# Fitting an antibody to an AsnC/Lrp ligand-binding domain

How can a binder grip a surface that mixes small hydrophobic side chains with acidic ones? Alanines offer little area to bury, while aspartates are costly to strip of water. That is the problem at this site on a bacterial transcription regulator, an AsnC/Lrp ligand binding domain-containing protein.

Target sequence: MAVTAWVLVQTEIGHARAVADAIAAADYDRVRVLCADTVTGPHDIIARFEGDDLDAISSAVENVVSNVGGVQNTVTCLSMWVG

Starting antibody Fv, heavy and light chains: VH: QVQLVQSGAEVKKPGASVKVSCKASGYTFTEYKMSWVRQAPGQGLEWMGVITPRGSTVYAQKLQGRVTMTTDTSTSTAYMELRSLRSDDTAVYYCARNEKGALNVWGQGTTVTVSS VL: DIQMTQSPSSLSASVGDRVTITCRASEDIDKRLSWYQQKPGKAPKLLIYAASTLQTGVPSRFSGSGSGTDFTLTISSLQPEDFATYYCQQGGYIFTFGQGTKLEIK

This is the structural model for those sequences.
């Protein structure tokens, strides 16, 4: 049963493009990145993930996304109505 | 059959640049990332970086500022350019297709020799 | 900047021997570990990915195990064509290779 999530990322000033590139280029276990876009607003990046389950999404954020140089924090938003 | 075919050997002087091509066939080029890996004579494998189908790149820290990776999707070809060449850049350069955290298809290698 | 350390750096063995090569990561990489074989003058060849999944077309005498930081490649009965250099590789957003293990005929 697939889970879709949006991960909102704040980066160090001037690092948004590089961090977005790294998020898009990484390899994840049981998760794939659908997009990683730089955005305006209180967060610098919105990335969309599709994972096997919640644990897969949580592991991808904790073990891969959070370890990208220039990442300051993340917020994970799960989709409530998956269509 | 899935295949990566690289451009031929190059001899360069220090300070020059080299651009190696990697033509892909037998698969949908835009579905897979491409890594570049080099190997100096008698040495191990050194990952240089990766380019995604959408053009995002991540380079090894050691090479940041000297390397540029690009693709041309109309010809299914990846390129790696290394600038400001030094003698310790002498190596065999490989392109390799990424899949599931591994490099499952490799080009034949391109020997680049940097000598004065 | 995850470092991968292989042991041993070189190994002499005879046809028919059981061979093990180990790989240690400087931090937990879960199962994001691959093994490659390289013969002189040739490109590397993927043997195992995801720590233990055998790549299509690779003989079943090759196996991989481990998770976290410690990983093992095993060749159950060494054949003449297995004399080569072996590399492990971790696969996050950057890839890191081990320094290699050269397997030579005794």
């Amino acid at each position: 049963m697939a889970v879709t999530a949006w991960v909102l990322v704040q980066t160090e000033i001037g690092h948004a493009r590089a961090v977005a590139d790294a998020i898009a280029a990484a390899d994840y276990d049981r998760v794939r990145v659908l997009c990683a876009d730089t955005v305006t607003g209180p967060h610098d990046i919105i990335a969309r993930f599709e994972g096997d389950d919640l644990d897969a999404i949580s592991s991808a954020v904790e073990n891969v996304v959070s370890n990208v140089g220039g990442v300051q924090n993340t917020v994970t938003c799960l989709s409530m109505w998956v269509g | 059959q899935v295949q990566l075919v690289q451009s031929g050997a190059e001899v360069k002087k220090p300070g020059a640049s080299v651009k190696v091509s990697c033509k892909a066939s037998g698969y949908t080029f835009t579905e897979y990332k491409m890594s570049w890996v080099r190997q100096a004579p008698g040495q191990g494998l050194e990952w240089m970086g990766v380019i995604t189908p959408r053009g995002s790149t991540v380079y090894a820290q050691k090479l940041q500022g000297r390397v540029t990776m690009t693709t041309d999707t109309s010809t299914s070809t990846a390129y790696m350019e290394l600038r400001s060449l030094r003698s310790d850049d002498t190596a065999v350069y490989y392109c390799a297709r990424n899949e599931k955290g591994a490099l499952n298809v490799w080009g034949q290698g391109t020997t680049v020799t940097v000598s004065s | 900047d995850i470092q991968m350390t292989q042991s041993p750096s070189s190994l002499s063995a005879s046809v028919g021997d059981r061979v093990t090569i180990t790989c240690r990561a400087s931090e937990d990489i879960d199962k994001r570990l691959s093994w490659y074989q390289q013969k002189p003058g040739k490109a590397p060849k993927l043997l195992i990915y995801a720590a233990s999944t055998l790549q299509t077309g690779v003989p079943s005498r090759f196996s991989g195990s481990g998770s976290g930081t410690d990983f093992t490649l095993t060749i159950s009965s060494l054949q003449p064509e297995d004399f080569a250099t072996y590399y492990c590789q971790q696969g996050g957003y950057i890839f890191t290779f081990g320094q290699g293990t050269k397997l030579e005929i005794k």

Every structure and outcome here comes from computation, and none from experiment. Numbering runs sequentially along each chain, without an antibody scheme.

Initially, heavy CDR-H1 and CDR-H2 and light CDR-L3 gather around the target's stretch from Asp21 to Asp27, where a helix runs into a loop. Each trial is compared with the current lead, the best design so far.

## Heavy K33V

Problem: I need a binder at least as good as the starting design. Does heavy K33V clear that bar?

Solution: No, it is predicted to fall far short. Heavy Lys33, in CDR-H1, hydrogen-bonds to the backbone of target Ala25 and Ala26, rests against Ala25 and forms a salt bridge with Asp27. Valine's short, nonpolar side chain cannot supply those polar bonds, and the variant has no reliable modelled placement.

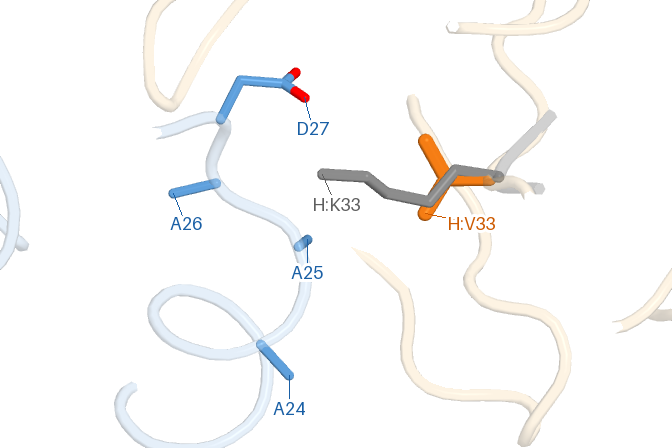
Heavy K33V overlaid on the earlier pose, with the old side chain gray, the new one orange and target Ala24 to Asp27 blue. Here and below, any dashes link polar atoms that lie close in one sampled model; the discussion ignores those that don't recur across predictions.

## Heavy G101A

Problem: Should I worry about what heavy G101A does to binding?

Solution: No, predicted binding is about the same. Glycine and alanine at this CDR-H3 position both just graze target Asp27. Contacts appear elsewhere, including heavy Asn98 against target Asp27 and a hydrogen bond from light Asp30 to target Ser59, but bring no net benefit. Glycine stays.

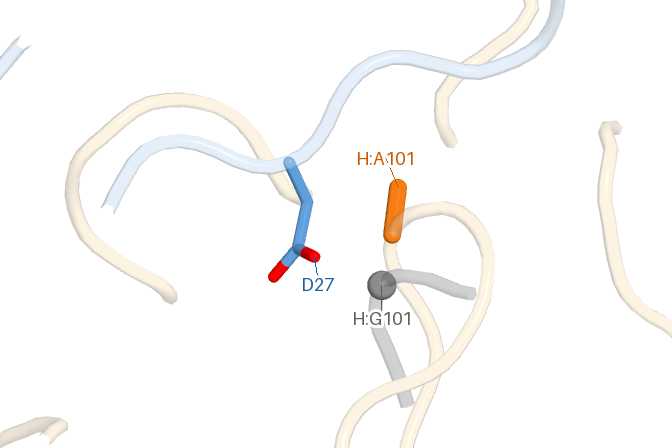
Heavy G101A beside target Asp27.

## Light G92F

Problem: True or false: light G92F would outperform the current lead.

Solution: True, it is predicted to bind better. Light Gly92, in CDR-L3, makes a backbone-to-backbone hydrogen bond with target Asp27. Phenylalanine trades this for packing against target Val64 and Asn67, while light Tyr93 gains contact with target Ala25. Covering this second helix probably outweighs the lost bond. The replacement is kept.

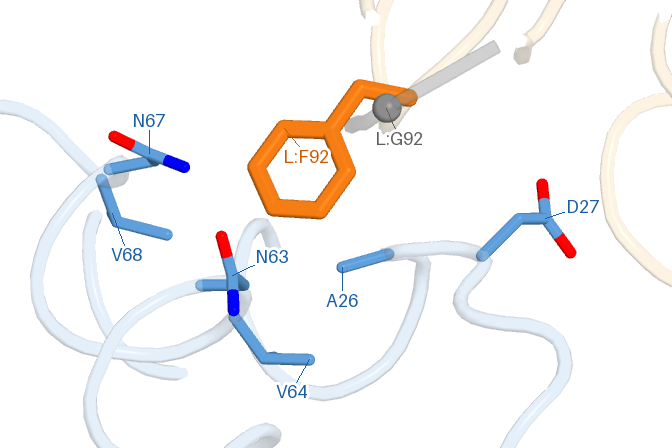
Light G92F with target Asp27, Val64 and Asn67.

## Light F92I

Problem: Does light F92I push affinity up or down?

Solution: Neither direction, by the prediction. Isoleucine gives up the ring's contacts with target Val64 and Asn67, but leans on Ala26 and restores the backbone bond to Asp27. The two arrangements seem to balance, and the current lead keeps phenylalanine.

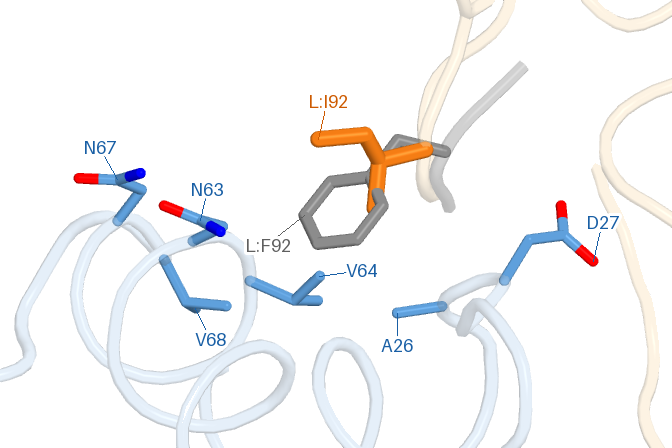
Light F92I with target Ala26, Asp27, Val64 and Asn67.

## Heavy R54K

Problem: Is heavy R54K worth pursuing?

Solution: Not for binding, which is computed to be essentially unchanged. In the current lead, this CDR-H2 arginine lies against target Cys35. Lysine instead hydrogen-bonds to the backbone of neighbouring Leu34. Either long, positive side chain appears to suit this strand, and arginine remains.

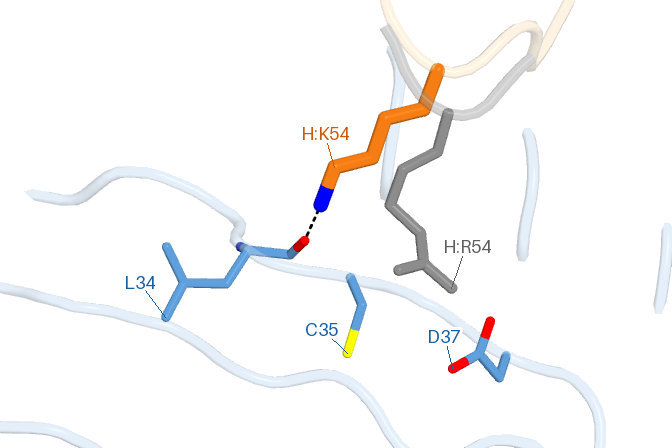
Heavy R54K with target Leu34, Cys35 and Asp37.

## Heavy V58Y

Problem: Could you tell me whether heavy V58Y is likely to hurt the interaction?

Solution: Yes, it is expected to hurt badly. Heavy Val58, in CDR-H2, sits against target Asp21. With tyrosine, no trustworthy arrangement of the complex emerges. The ring may be too bulky so close to the helix, and valine is retained.

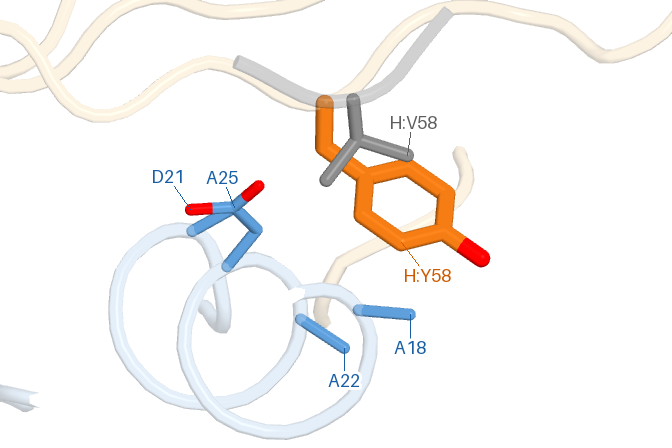
Heavy V58Y with target Ala18, Asp21, Ala22 and Ala25.

## Heavy K33R

Problem: Does heavy K33R at least match the current lead?

Solution: No, predicted binding is far weaker. Lysine's bonds to target Ala25, Ala26 and Asp27 give way to a complex that cannot be placed with confidence. Arginine keeps the charge yet fails as valine does, suggesting that lysine's reach and compact tip matter too. Lysine stays.

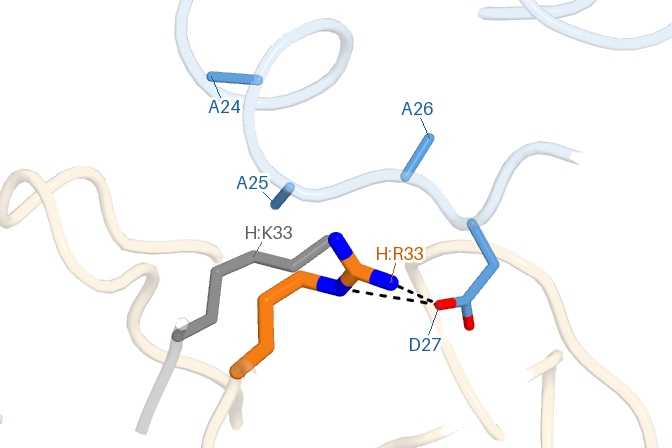
Heavy K33R with target Ala24 to Asp27.

## Heavy N98R

Problem: Is heavy N98R any cause for concern about binding?

Solution: No, it is predicted to enhance it. Heavy Asn98, in CDR-H3, only brushes target Asp27. Arginine lies against that aspartate, forms a salt bridge with it and hydrogen-bonds to the backbone of target Ala25. Light Phe92 also picks up target Val68. The longer, positive side chain probably helps satisfy the oxygens that heavy Lys33 already approaches. This variant becomes the current lead.

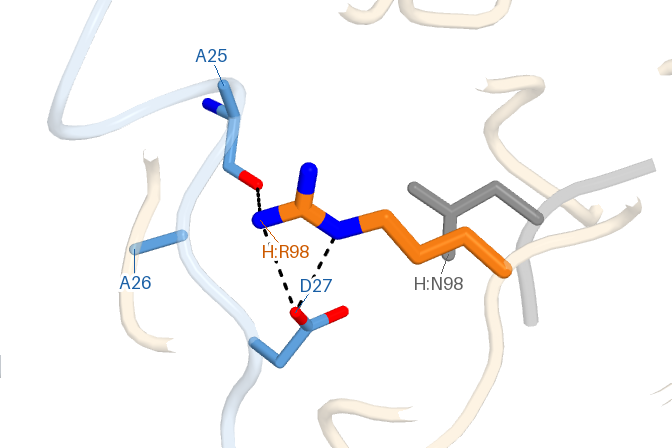
Heavy N98R with target Ala25, Ala26 and Asp27.

## Light R32Y

Problem: True or false: light R32Y would bind better than the current lead.

Solution: False, it is predicted to underperform. Light Arg32, in CDR-L1, hydrogen-bonds to the backbone of target Asn63, whereas tyrosine merely skims Val64. Light Phe92 regains its backbone bond to target Asp27 but loses Asn67 and Val68, and heavy Arg54 leaves target Cys35. This wider loss of packing may explain the decline. Arginine is kept.

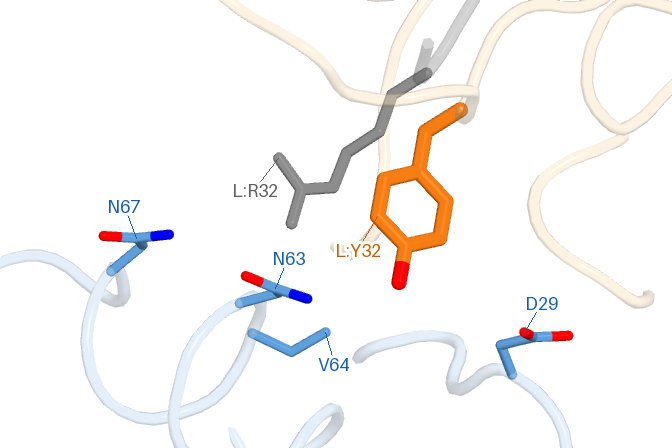
Light R32Y with target Asn63, Val64 and Asn67.

## Heavy G101R

Problem: Which way does heavy G101R move affinity?

Solution: Down, according to the prediction. Where glycine hardly meets target Asp27, arginine presses against it, bonds to its backbone and forms a salt bridge with Asp29. Light Arg32 loses its bond to target Asn63, but the contacts do not clearly explain the decline. Since alanine is tolerated on an earlier lead, bulk or charge may be responsible. Glycine remains.

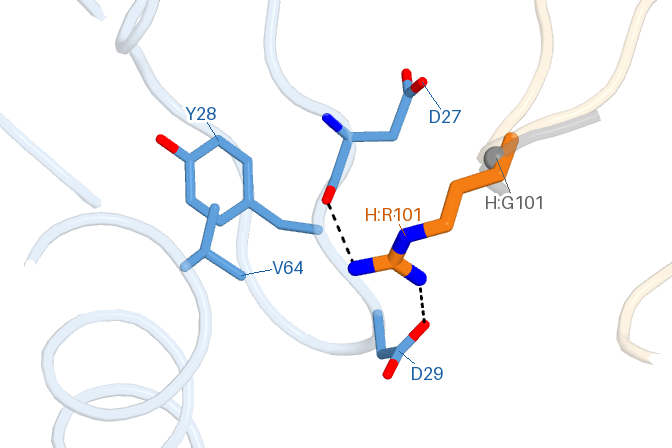
Heavy G101R with target Asp27, Tyr28 and Asp29.

## Heavy R54D

Problem: Does heavy R54D deserve a place in the design?

Solution: No, its modelled binding is worse. Heavy Arg54 now touches target Cys35 and forms a salt bridge with Asp37. Aspartate holds no lasting contact, although heavy Val58 gains target Ala25. Given that lysine is tolerated, a negative charge near target Asp37 is the likely difficulty.

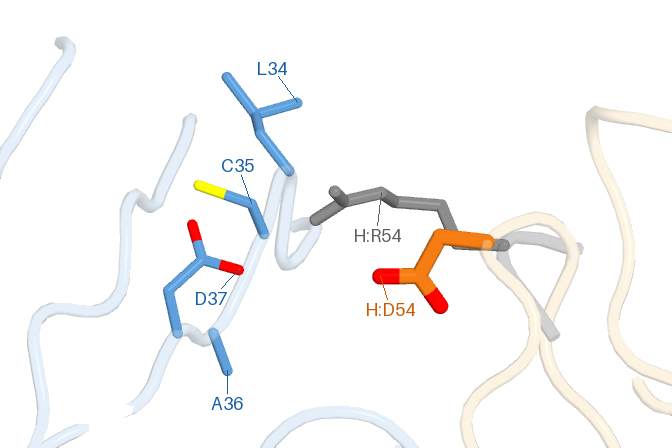
Heavy R54D with target Leu34 to Asp37.

## Heavy V50M

Problem: Would you expect heavy V50M to harm the interaction?

Solution: Yes, the predicted harm is large. Heavy Val50, in CDR-H2, scarcely reaches target Ala25, while methionine packs against it. Heavy Lys33 gains a bond to the backbone of target Ala24, and light Arg32 loses its bond to target Asn63. These shifts do not explain so large a drop, though crowding near the lysine is possible. Valine stays.

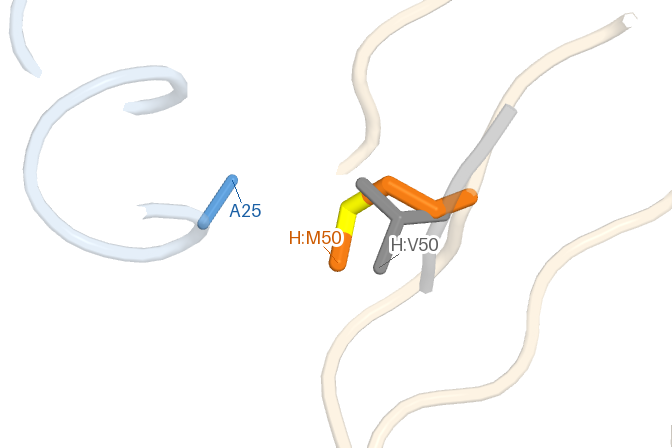
Heavy V50M beside target Ala25.

## Light F95T

Problem: Is light F95T at least as good as the current lead?

Solution: No, it is computed to fall short. Light Phe95, in CDR-L3, makes only glancing contact with target Asp27, and threonine makes none that persists. Light Phe92 regains its backbone bond to target Asp27 but loses Val68, and light Arg32 releases target Asn63. The ring may support the surrounding loops, and it is retained.

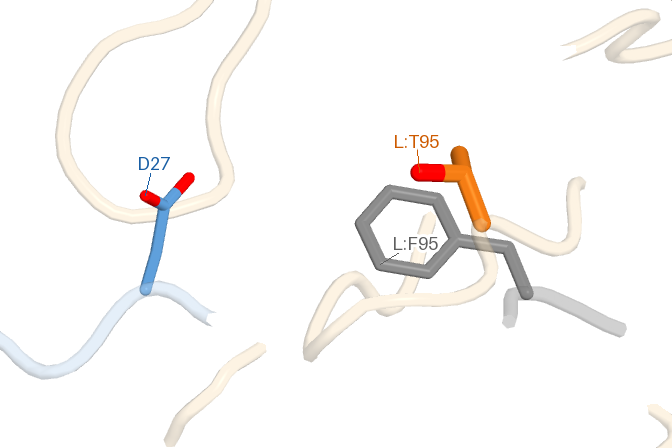
Light F95T beside target Asp27.

## Heavy K100N

Problem: Need I worry about binding with heavy K100N?

Solution: No, binding is predicted to improve. Heavy Lys100, in CDR-H3, grazes target Asp27, and asparagine has no stable target contact. Light Phe92, however, adds packing with target Tyr28 and Asn63 and the backbone bond to Asp27, while light Arg32 loses its bond to target Asn63. The benefit thus seems indirect, perhaps from better seating of CDR-L3. The replacement is carried forward.

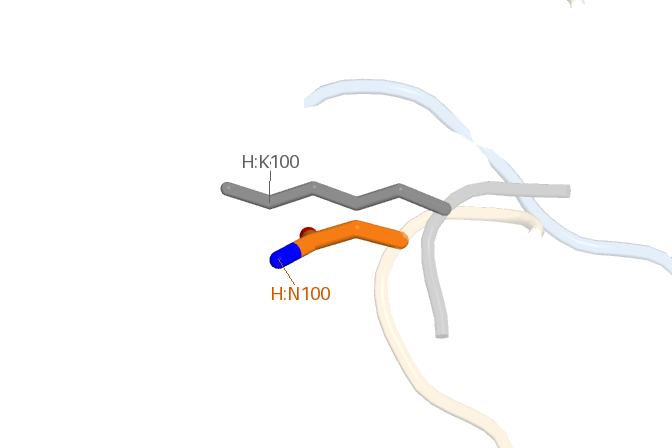
Heavy K100N, with no target residue near enough to draw.

## Light F92M

Problem: True or false: light F92M would outdo the current lead.

Solution: False, it is expected to bind less well. Methionine preserves the backbone bond to target Asp27 and packing with Tyr28, Asn63 and Val64, but loses Ala26 and Asn67. Light Tyr93 leaves target Ala25 and gains packing and a backbone bond at Val64. A flexible chain may fill this space less well than a ring or the branched isoleucine tolerated earlier. Phenylalanine stays.

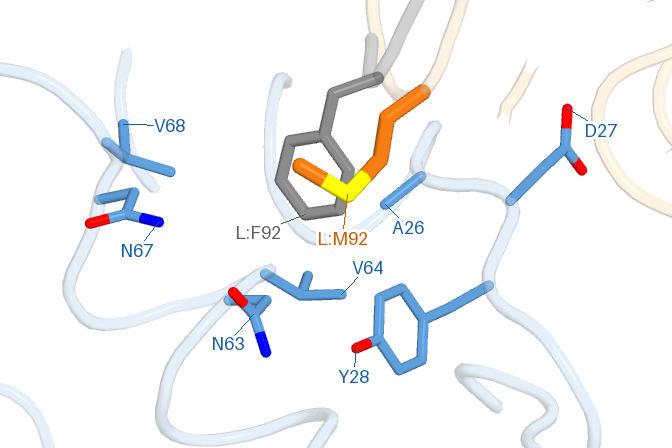
Light F92M with target Ala26, Asp27, Tyr28, Asn63, Val64 and Asn67.

## Light G92F with heavy N98R/K100N

The best design combines these three replacements. It has a confidently modelled interface and is predicted to bind far better than the start.

Final sequence: VH: QVQLVQSGAEVKKPGASVKVSCKASGYTFTEYKMSWVRQAPGQGLEWMGVITPRGSTVYAQKLQGRVTMTTDTSTSTAYMELRSLRSDDTAVYYCARRENGALNVWGQGTTVTVSS VL: DIQMTQSPSSLSASVGDRVTITCRASEDIDKRLSWYQQKPGKAPKLLIYAASTLQTGVPSRFSGSGSGTDFTLTISSLQPEDFATYYCQQGFYIFTFGQGTKLEIK

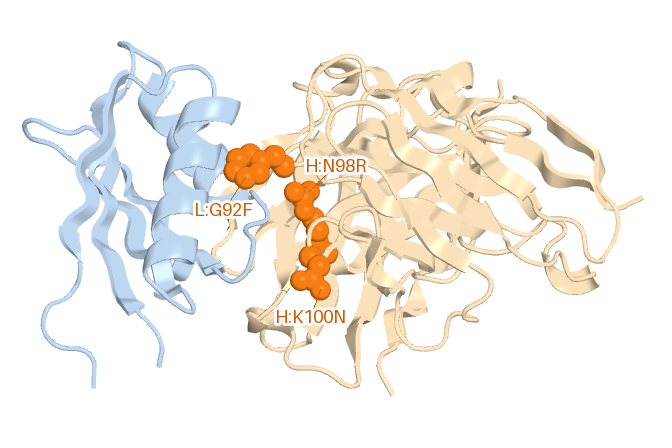
The final complex, with the target pale blue, the binder pale orange and side chains that differ from the start as orange spheres.

## What does this target want from a binder?

The predictions favor precisely placed positive groups around target Asp27 and the adjoining backbone: lysine specifically at heavy 33, joined by arginine at heavy 98. Heavy 54 suits arginine or lysine near target Asp37.

They also favor hydrophobic packing between the target's loop and second helix. Phenylalanine at light 92 provides it, although isoleucine ties on an earlier lead, and light Tyr93 covers the nearby target alanines and Val68. Around this core, they prefer light Arg32, light Phe95 and heavy Asn100.

They disfavor tyrosine at heavy 58 and methionine at heavy 50, where compact valines face the first helix, as well as aspartate at heavy 54 and arginine at heavy 101. Extra contacts alone, even a salt bridge, do not ensure better predicted binding.